Side-chain changes in a nanobody designed against RlmB

The target is the bacterial 23S rRNA (guanosine(2251)-2'-O)-methyltransferase RlmB.

Target sequence: MVKNKVHNKNIRKDNIFQVHGYNNCLPLLKKSQYEIIRIDILDQKKDYFASTVDFQKYSHCLRLLNKNDFYNKHESIRSQGIVVQFKGPIIKEIRNYKAVNSNSCLLILDNIEDPQNVGQIIRTAECAGINGIVFPSHNSFKVSNTIINVSQGAFLNMPLYEVTNISTTILDLKKNDHWVIGIENSIEAKLWSQLDYTGHIAIVVGSEGKGIRKKVIEHCDFLGNIPMQGDVNSLNVSAAVSAILFERLRQIKFKG

Starting nanobody, numbered sequentially: QVQLVETGGGLVQPGGSLRLSCTASGFTFSSYMMNWVRQAPGKGLEWLSGISQKNSSAYYADSVKGRFTISRDNAKNTLYLQMNSLQPDDTAVYFCARLKRVNNPGGKGYWGQGTQVTVSS

Structure prediction before any mutation:
Amino acid sequence: MVKNKVHNKNIRKDNIFQVHGYNNCLPLLKKSQYEIIRIDILDQKKDYFASTVDFQKYSHCLRLLNKNDFYNKHESIRSQGIVVQFKGPIIKEIRNYKAVNSNSCLLILDNIEDPQNVGQIIRTAECAGINGIVFPSHNSFKVSNTIINVSQGAFLNMPLYEVTNISTTILDLKKNDHWVIGIENSIEAKLWSQLDYTGHIAIVVGSEGKGIRKKVIEHCDFLGNIPMQGDVNSLNVSAAVSAILFERLRQIKFKG
Amino acid sequence: QVQLVETGGGLVQPGGSLRLSCTASGFTFSSYMMNWVRQAPGKGLEWLSGISQKNSSAYYADSVKGRFTISRDNAKNTLYLQMNSLQPDDTAVYFCARLKRVNNPGGKGYWGQGTQVTVSS
């Protein structure tokens, strides 16, 4: 077959991603909303994967590779013997967002760029049971293979909303009965654990160095800080998100 | 002109209840979050409670949580504060406010003249 150079606007709409390992690949293959392009399985592990992957369903795109071919193709990743290529989209639109339950939380990421932190944040957000993650199209991360692989399958269950303007999104959320909490180390911030994280909320976090942009802070209804007692004066953003989201979960599930 | 008028204050014994009202005019009431703030004698402003635009979500300061209930009636342009289990340290002037930032009022905001609540035996 002659391979043609492809210039196609649809490539931008149908992002192609690759995930590896059990925690990413096995849940992905049980979903029906993604187009699976290719499954590479280490032949040495075929009996293991035959119990968890429908080889007949995927016969047109599944390949069993010997040890040399598999590791030559997939060097530098910890694949556990499985790699899956699939089409998105992973990103969703957000318009007139309305909470459907008595408790709802969106996490808004302002100026967060490090893919490792983002992947861990997605994983944490899914574990904490929040409703989605909002991030801007500019001065931010782009959804990538690194991010989704670090999320360890959590991206499948965590809505990711890209927006052009965080401030406008915050105003729309307020029109739909959301309260907005900024996590910011400032004189006017209250102790993070003293804020009420129940109800319909959005939580805004910024980068370790720059914090939340000034225009975004102006639209926050509450500010909270996480105090630090050591000599190091900043907390990794993924760790800060963990502290905040699990304090919220404590208030919803275990507040007595 | 934005106008907020509080009513319902007065003298009450410890353990008693009062219901405050705030009538709003000069703006589209249903388009704004609304707040109650108090100022005890010789003290600064203390934010008490805020309520979302559509009356579906409310926040409370720890000092009043469980005792006070904020509500609104957008058809009547009225904000309410039901105050139960009142104690002497609840004595203050109570203000209805449209604030930019809820729990640390700063910069610009619109305030009523306030209504006095006195709790004494």
């Amino acid at each position: 077959m002659v391979k043609n150079k492809v210039h196609n606007k649809n490539i931008r709409k149908d992002n192609i991603f690759q995930v590896h390992g059990y925690n990413n690949c096995l849940p992905l293959l049980k979903k029906s909303q993604y187009e699976i392009i290719r499954i590479d399985i280490l032949d040495q592990k075929k009996d293991y994967f035959a119990s968890t992957v429908d080889f007949q369903k995927y016969s047109h795109c599944l390949r069993l590779l010997n040890k040399n071919d598999f590791y030559n193709k997939h060097e530098s990743i910890r694949s556990q013997g499985i790699v899956v290529q699939f089409k998105g989209p992973i990103i969703k639109e957000i318009r007139n967002y309305k909470a459907v339950n008595s408790n709802s939380c969106l996490l808004i990421l302002d100026n967060i760029e490090d893919p490792q932190n983002v992947g861990q944040i997605i994983r944490t957000a899914e574990c904490a049971g929040i409703n989605g993650i909002v991030f801007p199209s500019h001065n931010s991360f782009k959804v990538s293979n690194t991010i989704i692989n670090v999320s360890q399958g959590a991206f499948l269950n965590m809505p990711l909303y890209e927006v052009t303007n965080i401030s406008t999104t915050i105003l729309d959320l307020k029109k739909n009965d959301h309260w907005v909490i900024g996590i910011e180390n400032s004189i006017e911030a209250k102790l993070w654990s003293q804020l009420d994280y129940t109800g319909h909320i959005a939580i805004v976090v910024g980068s370790e160095g720059k914090g939340i942009r000034k225009k975004v802070i102006e639209h926050c209804d509450f500010l909270g800080n996480i105090p630090m007692q050591g000599d190091v004066n900043s907390l990794n953003v993924s760790a800060a998100v963990s502290a905040i989201l699990f304090e919220r979960l404590r208030q919803i599930k275990f507040k007595g | 002109q934005v106008q907020l008028v509080e009513t319902g204050g007065g003298l009450v014994q410890p353990g008693g209840s009062l219901r405050l009202s705030c009538t709003a005019s000069g703006f589209t009431f249903s388009s704004y979050m609304m707040n109650w703030v108090r100022q005890a004698p010789g003290k600064g402003l203390e934010w008490l409670s805020g309520i979302s635009q559509k009356n579906s979500s409310a926040y409370y300061a720890d000092s009043v949580k469980g005792r006070f209930t904020i509500s609104r009636d957008n058809a009547k342009n009225t904000l309410y504060l039901q105050m139960n289990s009142l104690q002497p340290d609840d004595t203050a002037v109570y203000f209805c406010a449209r604030l930019k930032r809820v729990n640390n009022p700063g910069g610009k905001g619109y305030w009523g003249q306030g209504t006095q609540v006195t709790v004494s035996s």

All structures and binding effects here are computed predictions, not laboratory measurements.

The first round makes G50Y and R101N in the nanobody. Gly50, in CDR2, grazes target Trp179. Arg101, in CDR3, forms a salt bridge with target Glu188 and hydrogen-bonds to the target backbone at Ile217 and Cys220. The variant ranks lower and has no reliable pose. Asparagine probably lacks the reach and charge for those bonds, though tyrosine may also hurt. The start remains the working design.

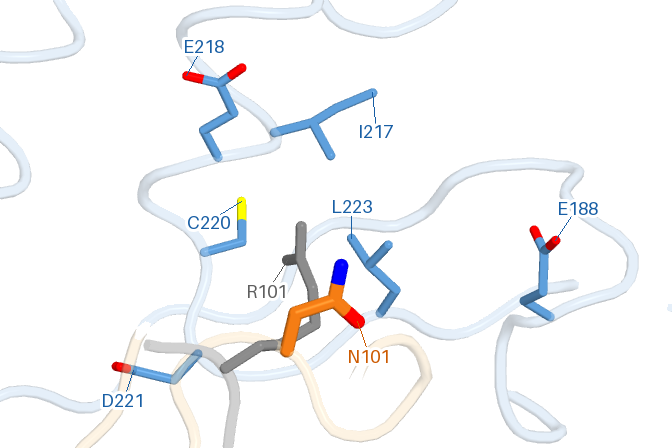
R101N is shown near target Glu188, Ile217 and Cys220, with the old side chain gray, the new one orange and target residues blue. Only one of the repeated predictions is pictured each time, with dashes for its possible hydrogen bonds; a bond that most other predictions lack is treated as absent in the text.

Next come S57W and N104I. Ser57 hydrogen-bonds to target Trp179, while Asn104 skims target Glu188. The pair is predicted to be tolerated, but is not kept. Trp57 lies against target Trp179 and Thr198 through His200, and Ile104 against Glu188. Losing the serine's bond and a salt bridge from binder Lys65 to target Asp196 may offset this packing.

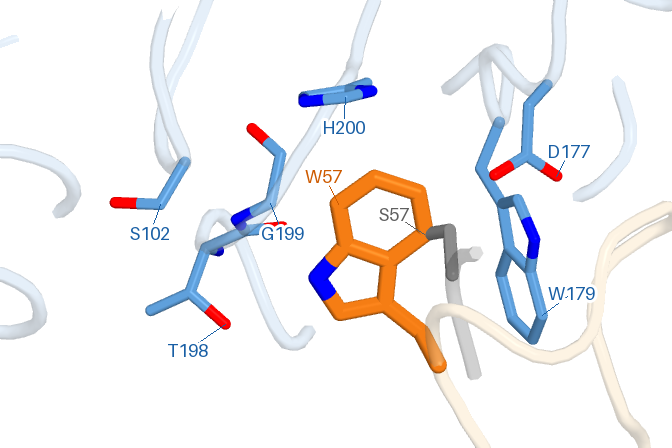
S57W is shown with target Trp179, Thr198, Gly199 and His200.

G50E and N55S alter CDR2 residues that only brush target Trp179 and Asp177, respectively. The variant is predicted to bind worse and cannot be placed confidently. Glutamate may fit poorly beside the tryptophan ring.

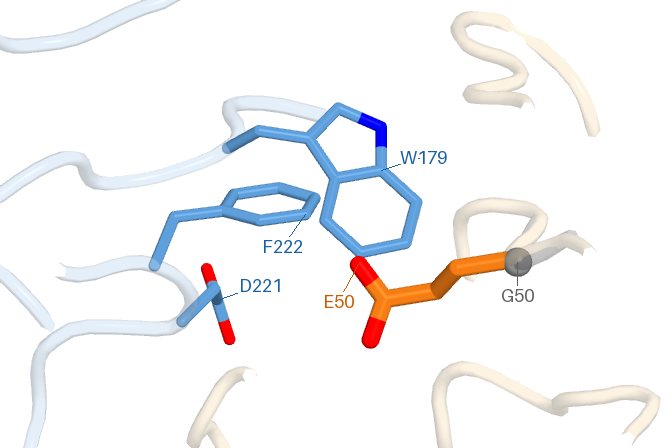
G50E is overlaid on the earlier pose near target Trp179, Asp221 and Phe222.

Round four pairs S52N with A58M. Ser52 hydrogen-bonds to target Asp177 and rests against target Trp179, which Ala58 hardly reaches. These mutations are expected to hurt. No dependable pose emerges, so a disturbed bond to Asp177 is only a possibility.

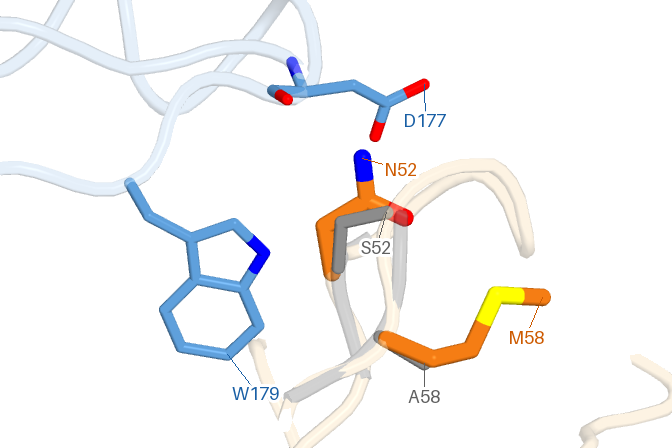
S52N and A58M are overlaid on the earlier pose beside target Asp177 and Trp179.

S52N returns with S56F, replacing two serines that both hydrogen-bond to target Asp177. This variant ranks lower, its placement uncertain. Phenylalanine has no hydroxyl to offer the carboxylate, but the shared S52N could explain both this result and the previous one.

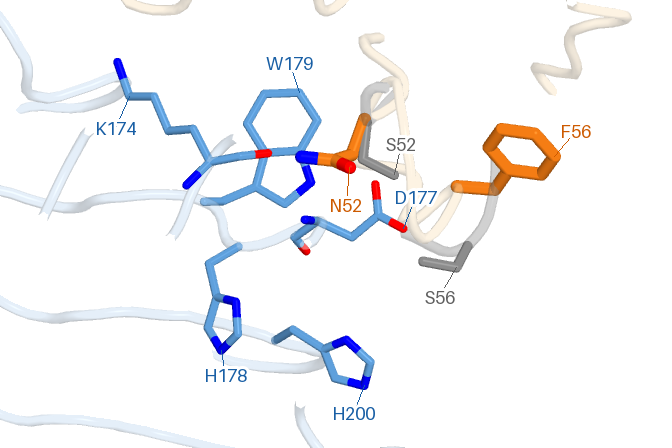
S52N and S56F are overlaid on the earlier pose near target Asp177, Trp179 and His200.

I51P and Y59V follow. Ile51 scarcely meets the target, whereas Tyr59 covers target Trp179, Asp196 and Phe222 and bonds to the backbone of Asp196 and Thr198. The pair is predicted to be damaging and yields no trustworthy pose. Valine cannot make tyrosine's side-chain bonds, and proline may distort CDR2.

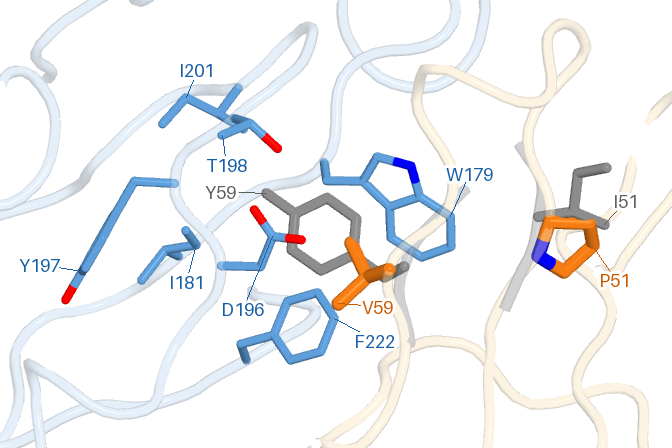
Y59V and I51P are overlaid on the earlier pose near target Trp179, Asp196, Thr198 and Phe222.

Round seven combines G50W, at the edge of target Trp179, with N103F, where asparagine leans on target Lys190 and Phe222. Predicted binding is worse, and the pose is unresolved. All three variants replacing Gly50 rank lower, suggesting limited room there, although each carries a second mutation.

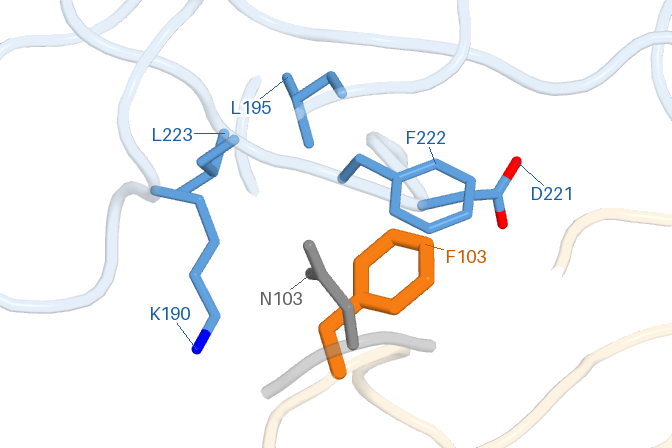
N103F is overlaid on the earlier pose near target Lys190, Leu195 and Phe222.

R101K and V102I change the arginine paired with target Glu188 and its neighbor, which contacts target Trp179 and Phe222 and shares a backbone hydrogen bond with Asp221. The variant ranks lower, without a convincing pose. Lysine keeps the charge, so arginine's ability to donate several hydrogen bonds may matter, though isoleucine could contribute.

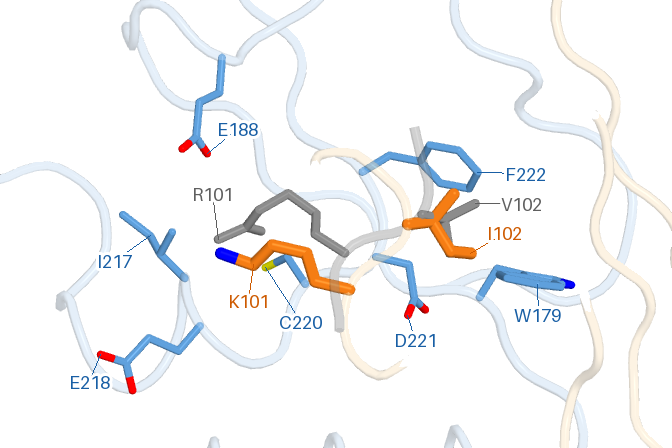
R101K and V102I are shown with target Trp179, Glu188, Asp221 and Phe222.

K54Y and V102Y replace a lysine lying against target Asp177 and that same valine. They are expected to hurt. The model cannot settle the complex, leaving crowding by either ring as a guess.

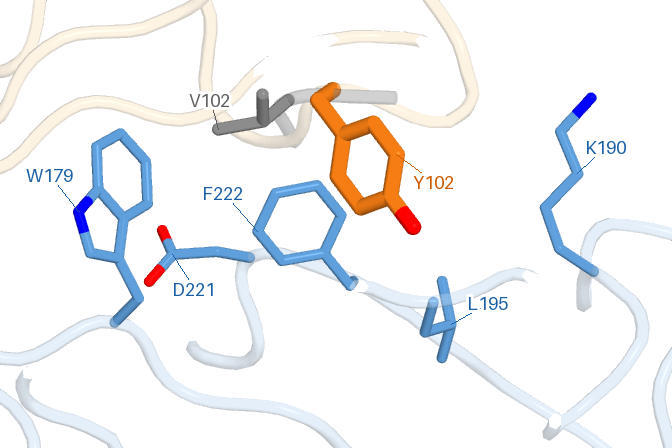
V102Y is overlaid on the earlier pose near target Trp179, Asp221 and Phe222.

Round ten tries M33A and N55S. Met33, in CDR1, sits against target Trp179, and Asn55 brushes target Asp177. The variant is predicted to bind better and becomes the working design. Ala33 and Ser55 keep those contacts, while binder Gln53 and Ser56 gain hydrogen bonds to target Lys174 and Asp177, respectively. Some bonds to target Trp179 and Asp196 disappear. Smaller side chains may let CDR2 settle differently, but the contacts give no clear explanation.

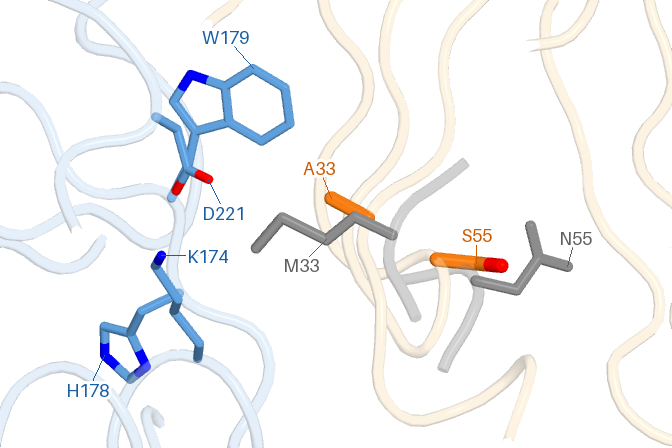
M33A and N55S are shown with target Lys174, His178, Trp179 and Asp221.

S55R and Y59R come next. Ser55 grazes target Asp177, while Tyr59 now contacts target Trp179 and Asp196 and bonds to the Thr198 backbone. The variant ranks higher, and both mutations carry forward. Arg55 stays peripheral. Arg59 keeps the tyrosine's contacts and adds a salt bridge and backbone bond to Asp196, plus packing against target Phe222. That charge pairing seems the likelier source of the gain.

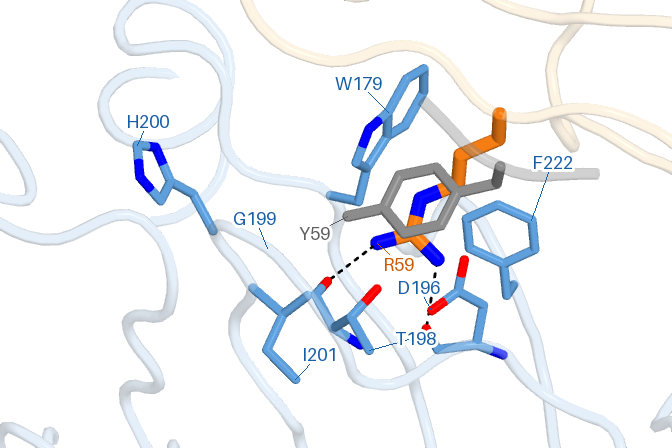
Y59R is shown with target Trp179, Asp196, Thr198 and Phe222.

S52K and R59I replace the serine bonded to target Asp177 and the arginine paired with target Asp196. Together they are predicted to be damaging. Lys52 reaches the target backbone at Asp177 and His200, but binder Lys54 and Ser56 lose backbone bonds to Asp177. Ile59 touches only target Phe222. Polar losses at either site could be responsible.

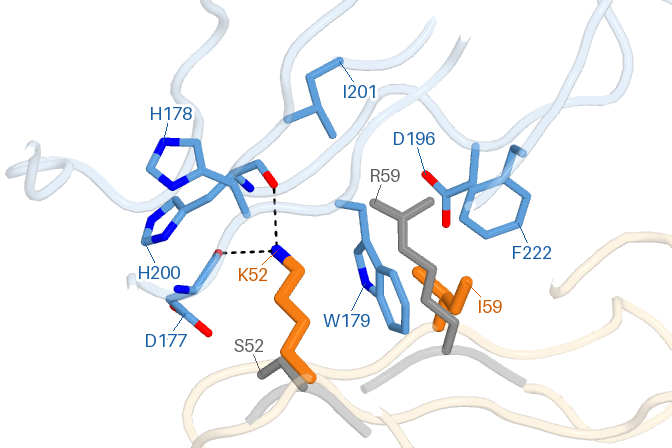
R59I and S52K are shown with target Asp177, Trp179, Asp196 and Phe222.

Round thirteen makes K100E and V102L. Lys100 forms a salt bridge with target Glu218, and Val102 meets target Asp221 and Phe222. The ranking hardly moves, so the working design stands. Glu100 loses the bridge, while Leu102 keeps the backbone bond to Asp221 and reaches target Trp179, perhaps in compensation.

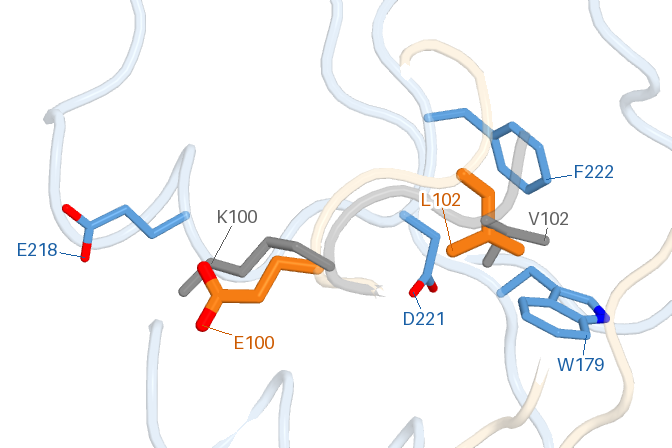
V102L and K100E are shown with target Trp179, Glu218, Asp221 and Phe222.

R55G and N104F change residues in faint contact with target Asp177 and Glu188, respectively. This variant is predicted to bind far better and becomes the working design. The Gly55 backbone hydrogen-bonds to Asp177, and both Phe104 and binder Arg101 press against Glu188. Glycine's flexibility may suit the CDR2 turn, while the ring may shelter the Arg101 salt bridge. Neither mutation can be credited alone.

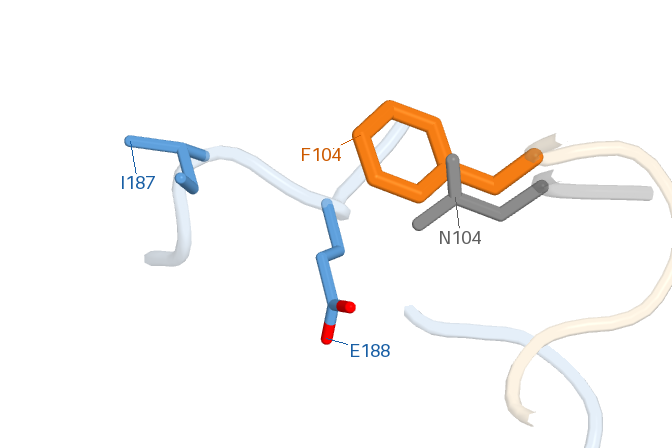
N104F is shown with target Ile187 and Glu188.

V102P and N103Y alter two residues touching target Phe222, with Val102 also contacting Trp179 and bonding to the Asp221 backbone. They are predicted to be tolerated and are not adopted. Proline, lacking an amide hydrogen, loses that bond and also leaves Trp179. Tyr103 spreads onto target Lys190 and Leu195, possibly making up the difference.

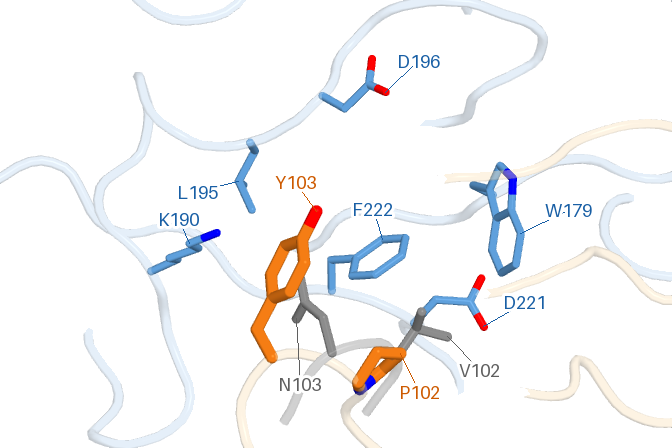
N103Y and V102P are shown with target Lys190, Leu195, Asp221 and Phe222.

Round sixteen introduces S52Y and K100Y. Ser52 still bonds to target Asp177, while Lys100 now only skims target Glu218, Cys220 and Asp221. The variant ranks far lower. Tyr52 contacts more of the target but trades the Asp177 bond for bonds to His178 and Asp221, and Tyr100 rests on Glu218. Binder Lys54 also comes near the like-charged target Lys98. The ring at 52 may push CDR2 out of position despite its added contacts.

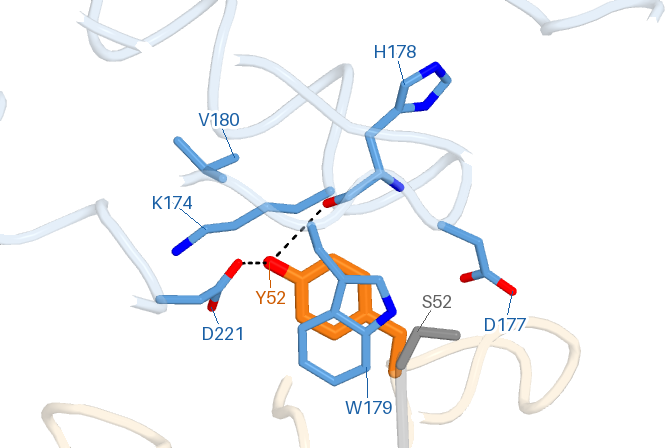
S52Y is shown with target Lys174, Asp177, His178, Trp179 and Asp221.

S52Q and K100L replace the same bonded serine and lightly engaged lysine. Predicted binding is essentially unchanged, and the working design stays. Leu100 makes little contact. Gln52 bonds to target His178 and Asp221 as tyrosine does, while binder Ser57 gains a backbone bond to target Asp177. A flexible, neutral chain long enough to find other partners can apparently stand in for serine.

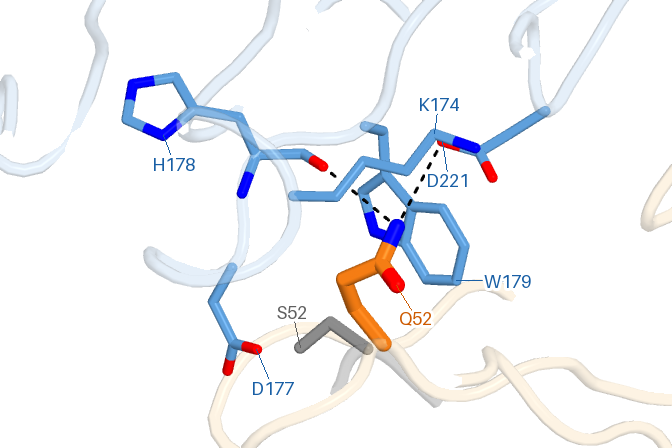
S52Q is shown with target Asp177, His178, Trp179 and Asp221.

The best design overall comes from round fourteen. It carries M33A, N55G, Y59R and N104F relative to the start, ranks far higher, and has a confidently predicted interface.

Final sequence: QVQLVETGGGLVQPGGSLRLSCTASGFTFSSYAMNWVRQAPGKGLEWLSGISQKGSSARYADSVKGRFTISRDNAKNTLYLQMNSLQPDDTAVYFCARLKRVNFPGGKGYWGQGTQVTVSS

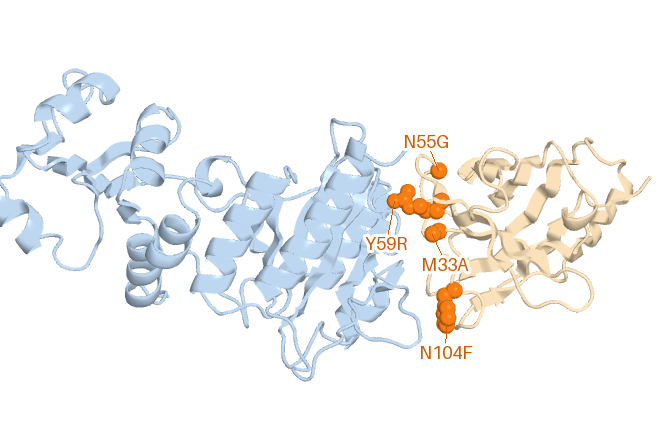
The final complex is shown with the target pale blue, the binder pale orange and side chains that differ from the start as orange spheres.

The predictions favor a binder that surrounds target Trp179 and Phe222 with packing while supplying polar partners to the nearby acids. Target Asp177 takes hydrogen bonds from binder Ser52, Ser56 and the CDR2 backbone, with glycine favored at 55. Arginines at binder positions 59 and 101 pair with target Asp196 and Glu188 and also bond to the target backbone. The favored packing comes from a small residue at binder position 33, a modest hydrophobic one at 102 and an aromatic one at 104.

Because the mutations come in pairs, individual preferences remain inferences. With that caution, the predictions argue against large side chains at binder position 50, against asparagine, lysine and especially tyrosine at 52, against branched hydrophobic residues at 59, and against replacing Arg101.